A lone phenylalanine is the only aromatic residue in the site considered here, on a DUF2922 domain-containing protein from Bacillaceae. It sits in a loop, and the site also takes in a helix face, strand residues and a second, more polar loop.

The target sequence is: MAKVLELQFLNNAGKTTTVSIDEPNEPINASAVKNAMETIIASTVFQTYDGPVASIKGARLVDRTVTSYELV

The binder is a nanobody (VHH) that starts as: EVQLVESGGGVVQPGRSLRLSCAASGFNFELHLMSWVRQAPGKGLEWIGDILPFGLTSYNPSLKSLVTISRDDSTNTLYLQMNSLRAEDTAIYYCAKDKSYGGRSYDLWGKGTLVTVSS

Modelled complex:
């Protein structure tokens, strides 16, 4: 099951925008994540409909498990 | 001029290691997600991996044990270390700049460097 690192940002309007990184190499260094997110904010490369992202909301590693049930 | 230039390709024997370089110029390399992508003869593009600022990496699961991506922001250089090379690793290797941060939408490509793994 593929993992996704979700980098969550807020723009100046308070709207959340998420950058999703598939298949992140582990272990994930939280300081590196914070520094990368601050770099993304400072660059202003990542624009949303309501303007550039302005602050960090958070980051999480998502590991989803799917169990399928056969309905008979 | 905005460009990416790969180097380090050539003919190598199976089982050997090779490090490819990608020199970036004309943009703020340190701010961007960079990728390695390869194309074997007669095949489509295969994503190798990404590297974000501060060394966060992601890899194609099928290649993860064979490759390491690194960057040197002081020299604007992207690297791909490949180990235990096999004949199926013969390909043109490209470095690419992601348009944003993820999504594999590349807005700048190098010309590629050919790696041939052959006895």
């Amino acid at each position: 099951m593929a993992k996704v690192l979700e980098l969550q940002f807020l723009n100046n309007a308070g709207k959340t925008t998420t950058v999703s990184i598939d298949e992140p190499n582990e272990p994930i260094n939280a300081s590196a994540v914070k520094n990368a997110m601050e770099t993304i904010i400072a660059s202003t490369v990542f624009q949303t409909y309501d303007g550039p992202v302005a602050s960090i909301k958070g980051a999480r590693l998502v590991d989803r498990t799917v169990t399928s049930y056969e309905l008979v | 001029e905005v460009q990416l230039v790969e180097s380090g390709g050539g003919v190598v024997q199976p089982g050997r290691s090779l490090r490819l370089s990608c020199a970036a110029s004309g943009f703020n390399f340190e701010l961007h997600l960079m990728s390695w992508v390869r194309q074997a003869p007669g095949k489509g593009l295969e994503w190798i991996g990404d590297i974000l600022p501060f060394g966060l990496t992601s890899y194609n699961p099928s290649l993860k044990s064979l490759v390491t991506i690194s960057r040197d922001d002081s020299t604007n250089t992207l690297y791909l270390q490949m180990n235990s090379l096999r004949a199926e690793d013969t390909a043109i290797y490209y470095c690419a700049k992601d348009k944003s941060y993820g999504g594999r939408s590349y807005d700048l490509w190098g010309k590629g460097t050919l790696v041939t793994v052959s006895s």

All structures and binding effects described here are computed, and none is measured. Numbering runs sequentially along each chain, not by an antibody scheme.

At the start, the nanobody's CDR2 reaches from the target's helix to the polar loop, while Y101 of CDR3 meets that phenylalanine, F46. Each mutant adds one mutation to the incumbent, the best design so far, and replaces it only if predicted to bind better.

What happens with L52P, which replaces a CDR2 leucine resting against the target's I21?

The mutant is predicted to bind far worse, and no reliable model of its complex emerges. Proline shortens the hydrophobic reach and restricts the backbone, so placing it directly before the binder's P53 may distort CDR2.

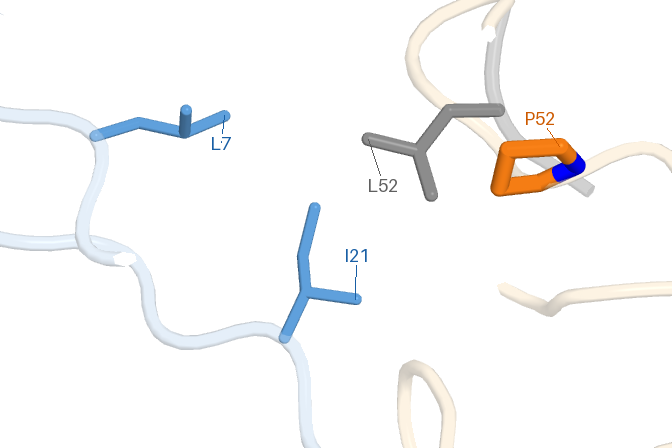
L52P is shown near target L7 and I21, with the old side chain gray, the new one orange and target residues blue. The close-ups each come from a single predicted structure, whose polar contacts are dashed; the text goes by what most predictions agree on, which may be fewer bonds.

How does L56A fare, trimming the CDR2 leucine that contacts A32 and V33 of the target's helix?

It is predicted to be strongly deleterious. The binder's placement becomes uncertain, but a likely explanation is that alanine's methyl group cannot cover the nonpolar surface that leucine reaches.

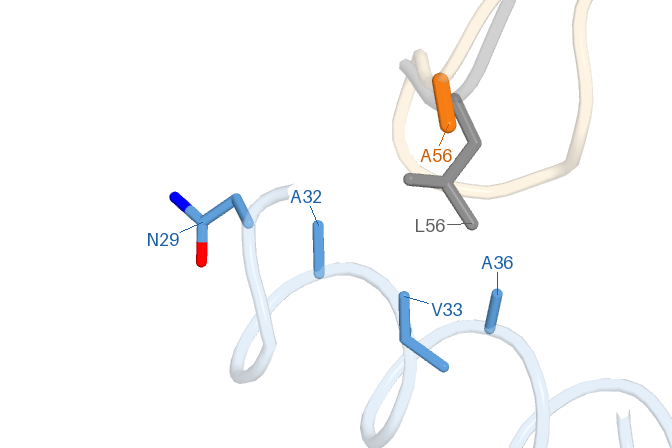
L56A is laid onto the incumbent's pose beside target A32, V33 and A36.

What about L56K, which exchanges that same leucine on target A32 and V33 for lysine?

Predicted binding is far worse, with no dependable bound arrangement. Lysine has length to spare, but it lacks leucine's branched shape, and its charge is probably costly to bury against these nonpolar residues.

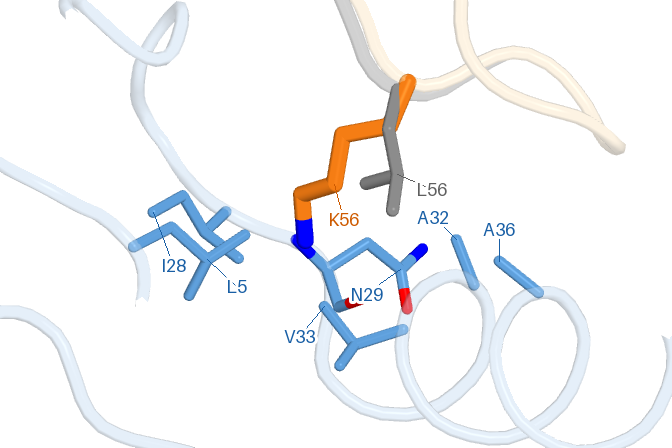
L56K is overlaid on the incumbent's pose near target I28, N29, A32 and V33.

In CDR2, F54 lies against A32 and N35 of the target's helix, so what does F54I do?

This mutant is predicted to bind worse. Its contacts cannot be assigned with confidence. Isoleucine remains hydrophobic, which suggests that the breadth and flatness of the ring matter as well.

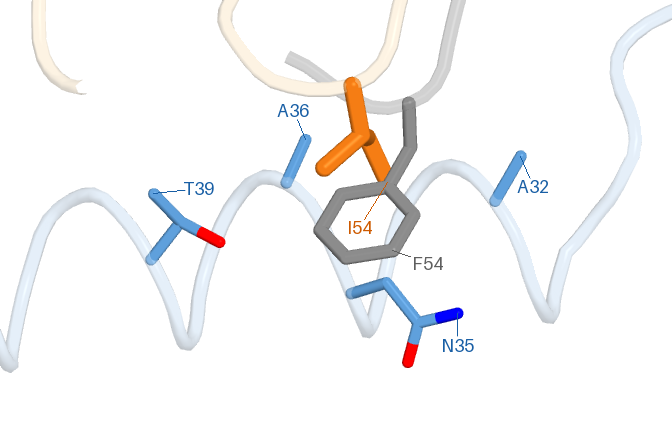
F54I appears with target A32, N35, A36 and T39.

What follows from P53V, at the CDR2 proline that touches the target's T39?

The mutation is predicted to be deleterious, and it leaves the docking unresolved. Valine is similar in size, but it may fail to hold the turn that proline's ring imposes on the loop.

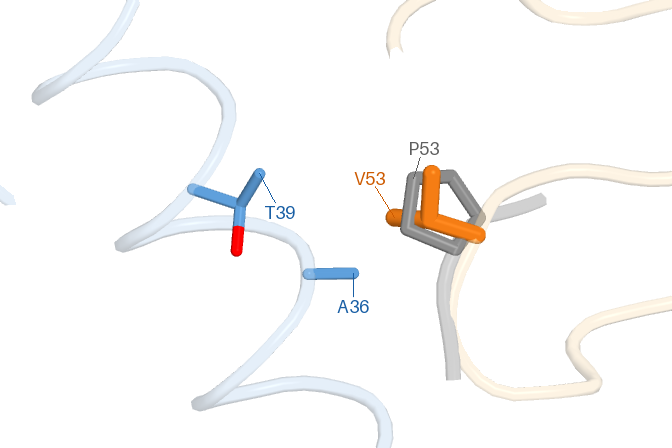
P53V is drawn beside target A36 and T39.

How does the binder respond to S58N, where a CDR2 serine sits against E23 in the target's polar loop?

It is predicted to bind far worse, and no convincing complex is obtained. The flanking binder residues, T57 and Y59, normally form backbone hydrogen bonds with target N25 and E23, respectively. A larger side chain between them could obstruct that close approach.

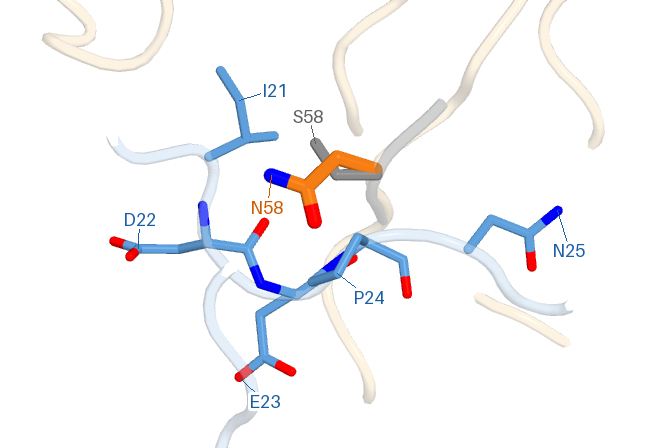
S58N is superimposed on the incumbent's pose along target I21 through N25.

What does G102V do at a CDR3 glycine with no steady target contact?

The mutant is predicted to bind better and becomes the incumbent. Valine makes no lasting contact either, so contacts do not explain the gain. One possibility is that replacing flexible glycine steadies the loop carrying the binder's Y101.

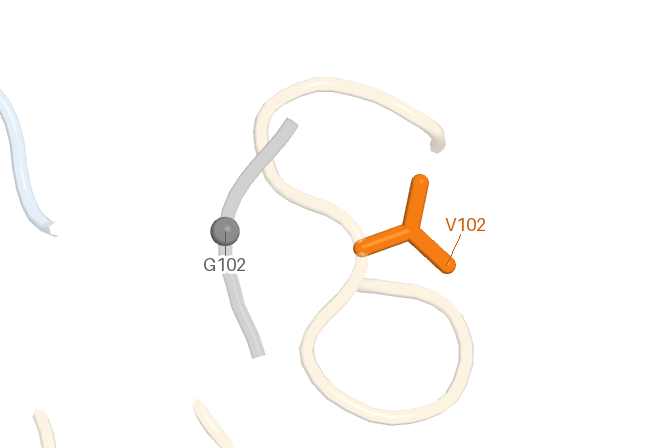
G102V is shown with the old binder laid onto the new pose and no target residue close enough to draw.

With the binder's P53 now touching target A36 and T39, what comes of P53L?

Binding is predicted to be worse. Leucine keeps both partners and the binder's F54 gains target A36, but the binder's H32 loses target V45. As with valine here, giving up proline's constraint may alter the loop and how the nanobody sits.

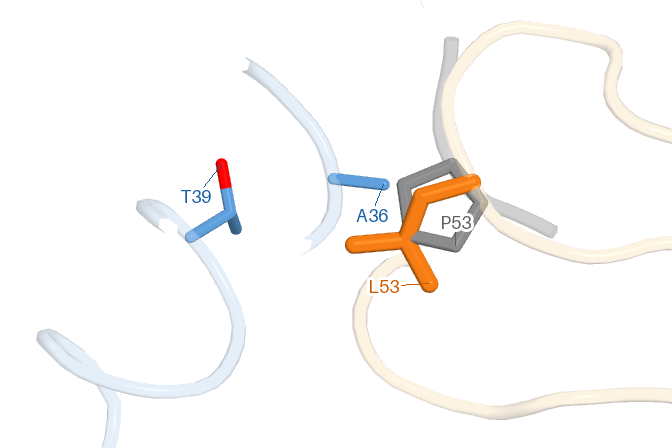
P53L is pictured with target A36 and T39.

What is the effect of N28A, at a CDR1 asparagine that makes no consistent contact with the target?

It is predicted to be roughly neutral and is not kept. Alanine also stays off the target, although the binder's W47 picks up a contact with target E23. The amide at this position appears to contribute little.

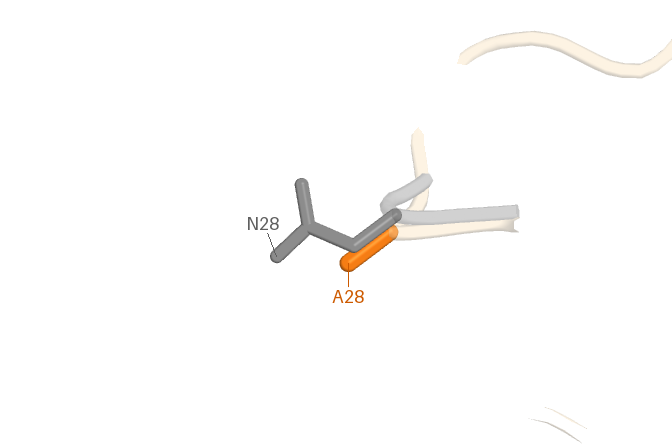
N28A is shown with no target residue near enough to include.

How does L56D turn out, putting aspartate in place of the CDR2 leucine on target A32 and V33?

The prediction is for far worse binding, without a trustworthy pose. Aspartate is both short and charged. Together with alanine and lysine, it suggests that this part of the helix calls for a sizeable nonpolar side chain.

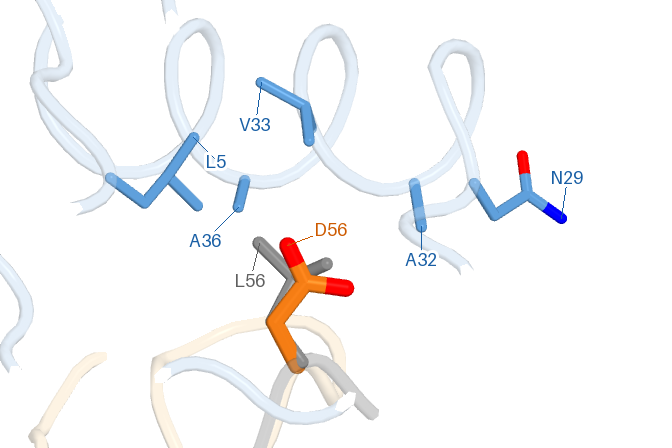
L56D is placed on the incumbent's pose next to target N29, A32, V33 and A36.

What happens when L31F changes the CDR1 leucine that leans on the target's S43?

The mutation is predicted to be beneficial and joins G102V in the incumbent. Phenylalanine retains target S43 and also reaches T39, one helical turn away. Its broader surface probably covers more of the helix.

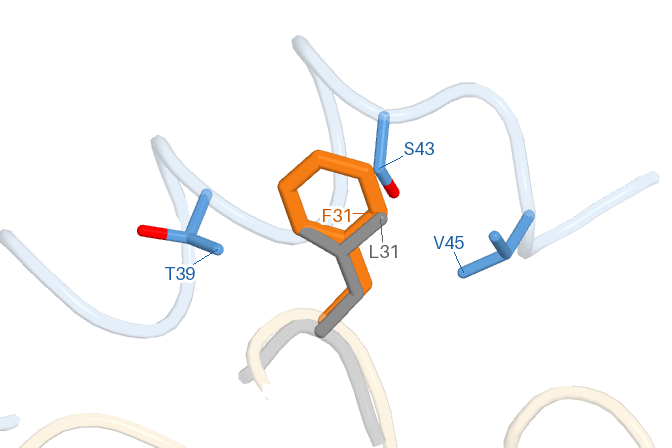
L31F is seen alongside target T39, S43 and V45.

The binder's S58 now only grazes the target from I21 through N25, so how does S58H fare?

This mutant is predicted to bind far worse, and its position on the target is unclear. Like asparagine, histidine may crowd the place where the two backbones meet. A residue with only light contacts can still have little room to grow.

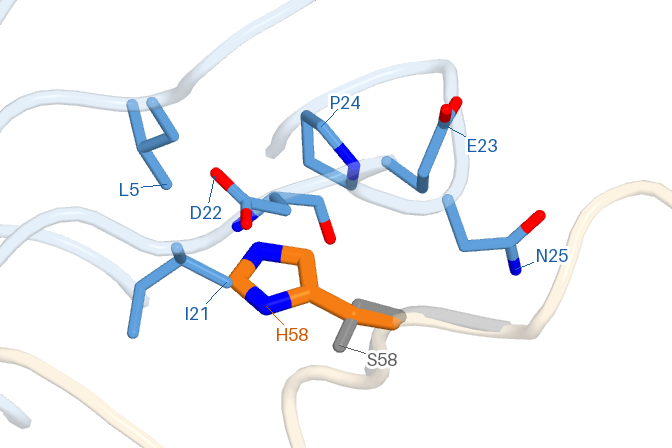
S58H is laid over the incumbent's pose beside target I21 through N25.

What about H32Y, at the CDR1 histidine in contact with the target's loop residue V45?

Predicted binding is better, and the mutation is carried forward. Tyrosine keeps target V45, and the binder's V102 now meets target F46. Meanwhile, binder F31 loses target T39, and binder S100 loses its hydrogen bond to the V45 backbone. The larger ring may settle CDR1 and CDR3 against this hydrophobic loop well enough to outweigh those losses.

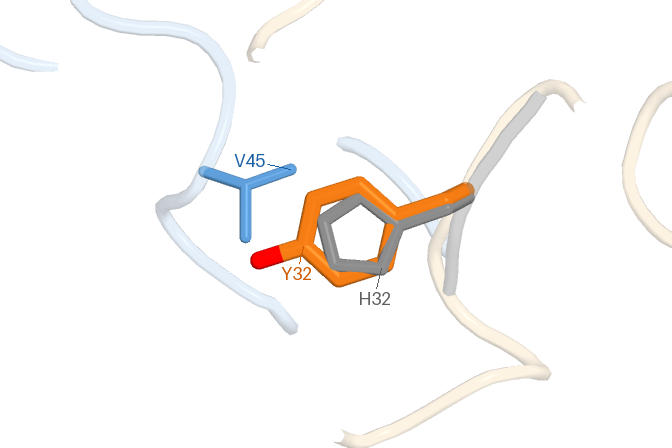
H32Y is displayed next to target V45.

In CDR3, Y101 nestles among target V19, I40, V45 and F46, so what does Y101W bring?

It is predicted to be strongly deleterious. Tryptophan keeps target I40 but trades the other partners for L7 and A36. Elsewhere, binder F31 gains target T39 as binder P53 loses it, and binder F54 gains target A36. The bulkier ring seems unable to sit as tyrosine does, giving up its hold on the hydrophobic loop.

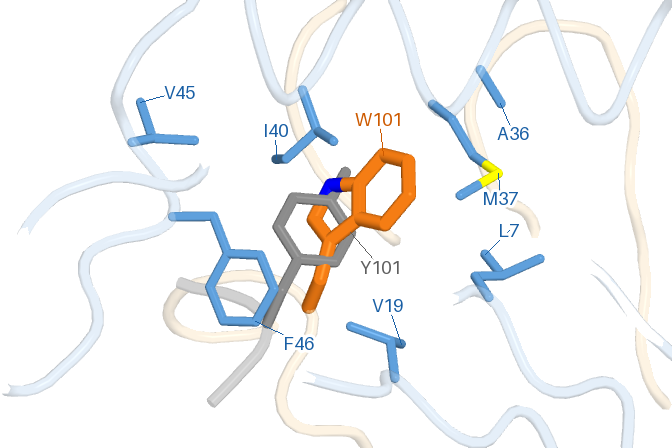
Y101W is shown among target L7, V19, A36, I40, V45 and F46.

What results from L52F, at the CDR2 leucine lying on the target's strand residue I21?

The mutant is predicted to bind worse. Phenylalanine touches both I21 and V19 of the target, but binder Y101 loses V19, and binder Y59 loses its backbone hydrogen bond to target E23. The ring probably gains its extra contact by displacing other parts of the interface.

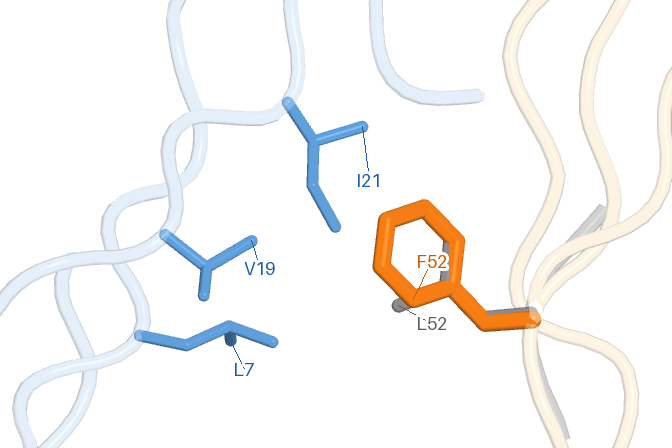
L52F is drawn with target L7, V19 and I21.

How does F54N play out, swapping the CDR2 ring on target A32 and N35 for an amide?

Far worse binding is predicted. Asparagine contacts target N35 and A36 but not A32, and the binder's P53 loses A36. The penalty exceeds that of isoleucine, consistent with losing hydrophobic character as well as the ring's shape.

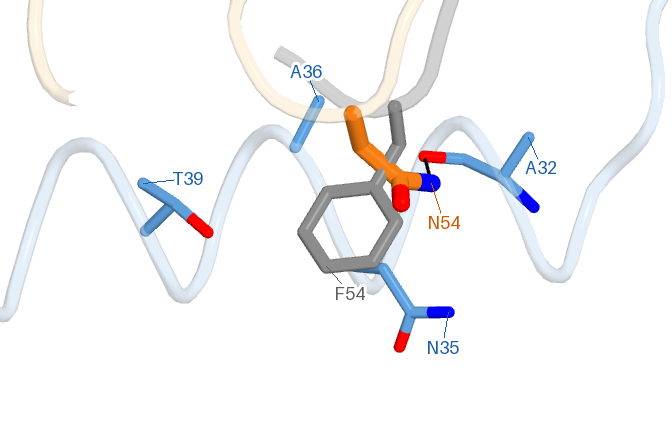
F54N appears against target A32, N35, A36 and T39.

What does E30H do, at a CDR1 glutamate that just brushes the target's T39?

Predicted binding is about the same, so the incumbent stays. Histidine rests more fully on T39, but this seemingly peripheral contact brings no clear advantage.

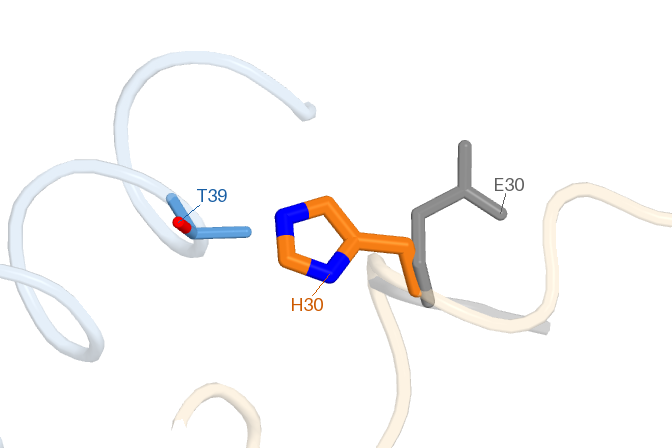
E30H is pictured beside target T39.

Which design comes out best overall?

It is the one carrying L31F, H32Y and G102V, which is predicted to bind far better than the start and has a confidently modelled interface.

Its sequence is: EVQLVESGGGVVQPGRSLRLSCAASGFNFEFYLMSWVRQAPGKGLEWIGDILPFGLTSYNPSLKSLVTISRDDSTNTLYLQMNSLRAEDTAIYYCAKDKSYVGRSYDLWGKGTLVTVSS

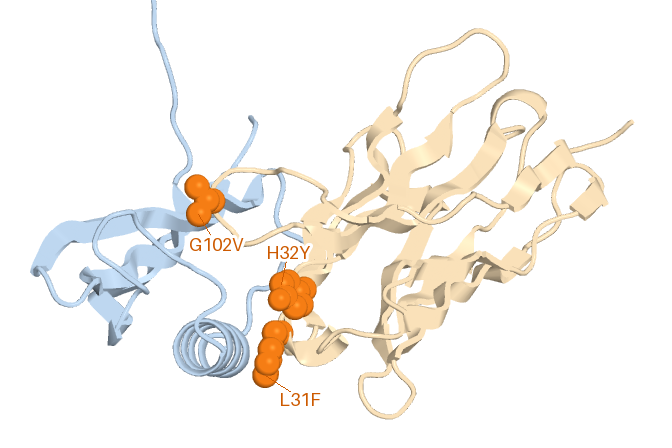
The whole final complex is shown with the target pale blue, the binder pale orange and the side chains that differ from the start as orange spheres.

What does this target want from a binder?

The predictions favor a closely fitted, largely hydrophobic CDR2: L52 on the target's I21, P53 on its A36 and T39, the F54 ring on its A32 and N35, and L56 on its A32 and V33. At the polar loop, they favor backbone hydrogen bonds from binder T57 and Y59 to target N25 and E23, with a small serine at position 58 and framework P61 resting on E23.

Around the helix end and the hydrophobic loop, they favor aromatic rings of the appropriate size: binder F31 on target S43 and V45, Y32 on target V45, and Y101 among target V19, I40, V45 and F46. Valine is preferred to glycine at binder position 102, where it touches target F46 in the final design. The mutations tried at binder positions 28 and 30 make little predicted difference.

On the binder, the predictions argue against charged or very small residues at 56, anything that gives up the ring at 54 or the proline at 53, a proline at 52, and extra bulk at 52, 58 or 101.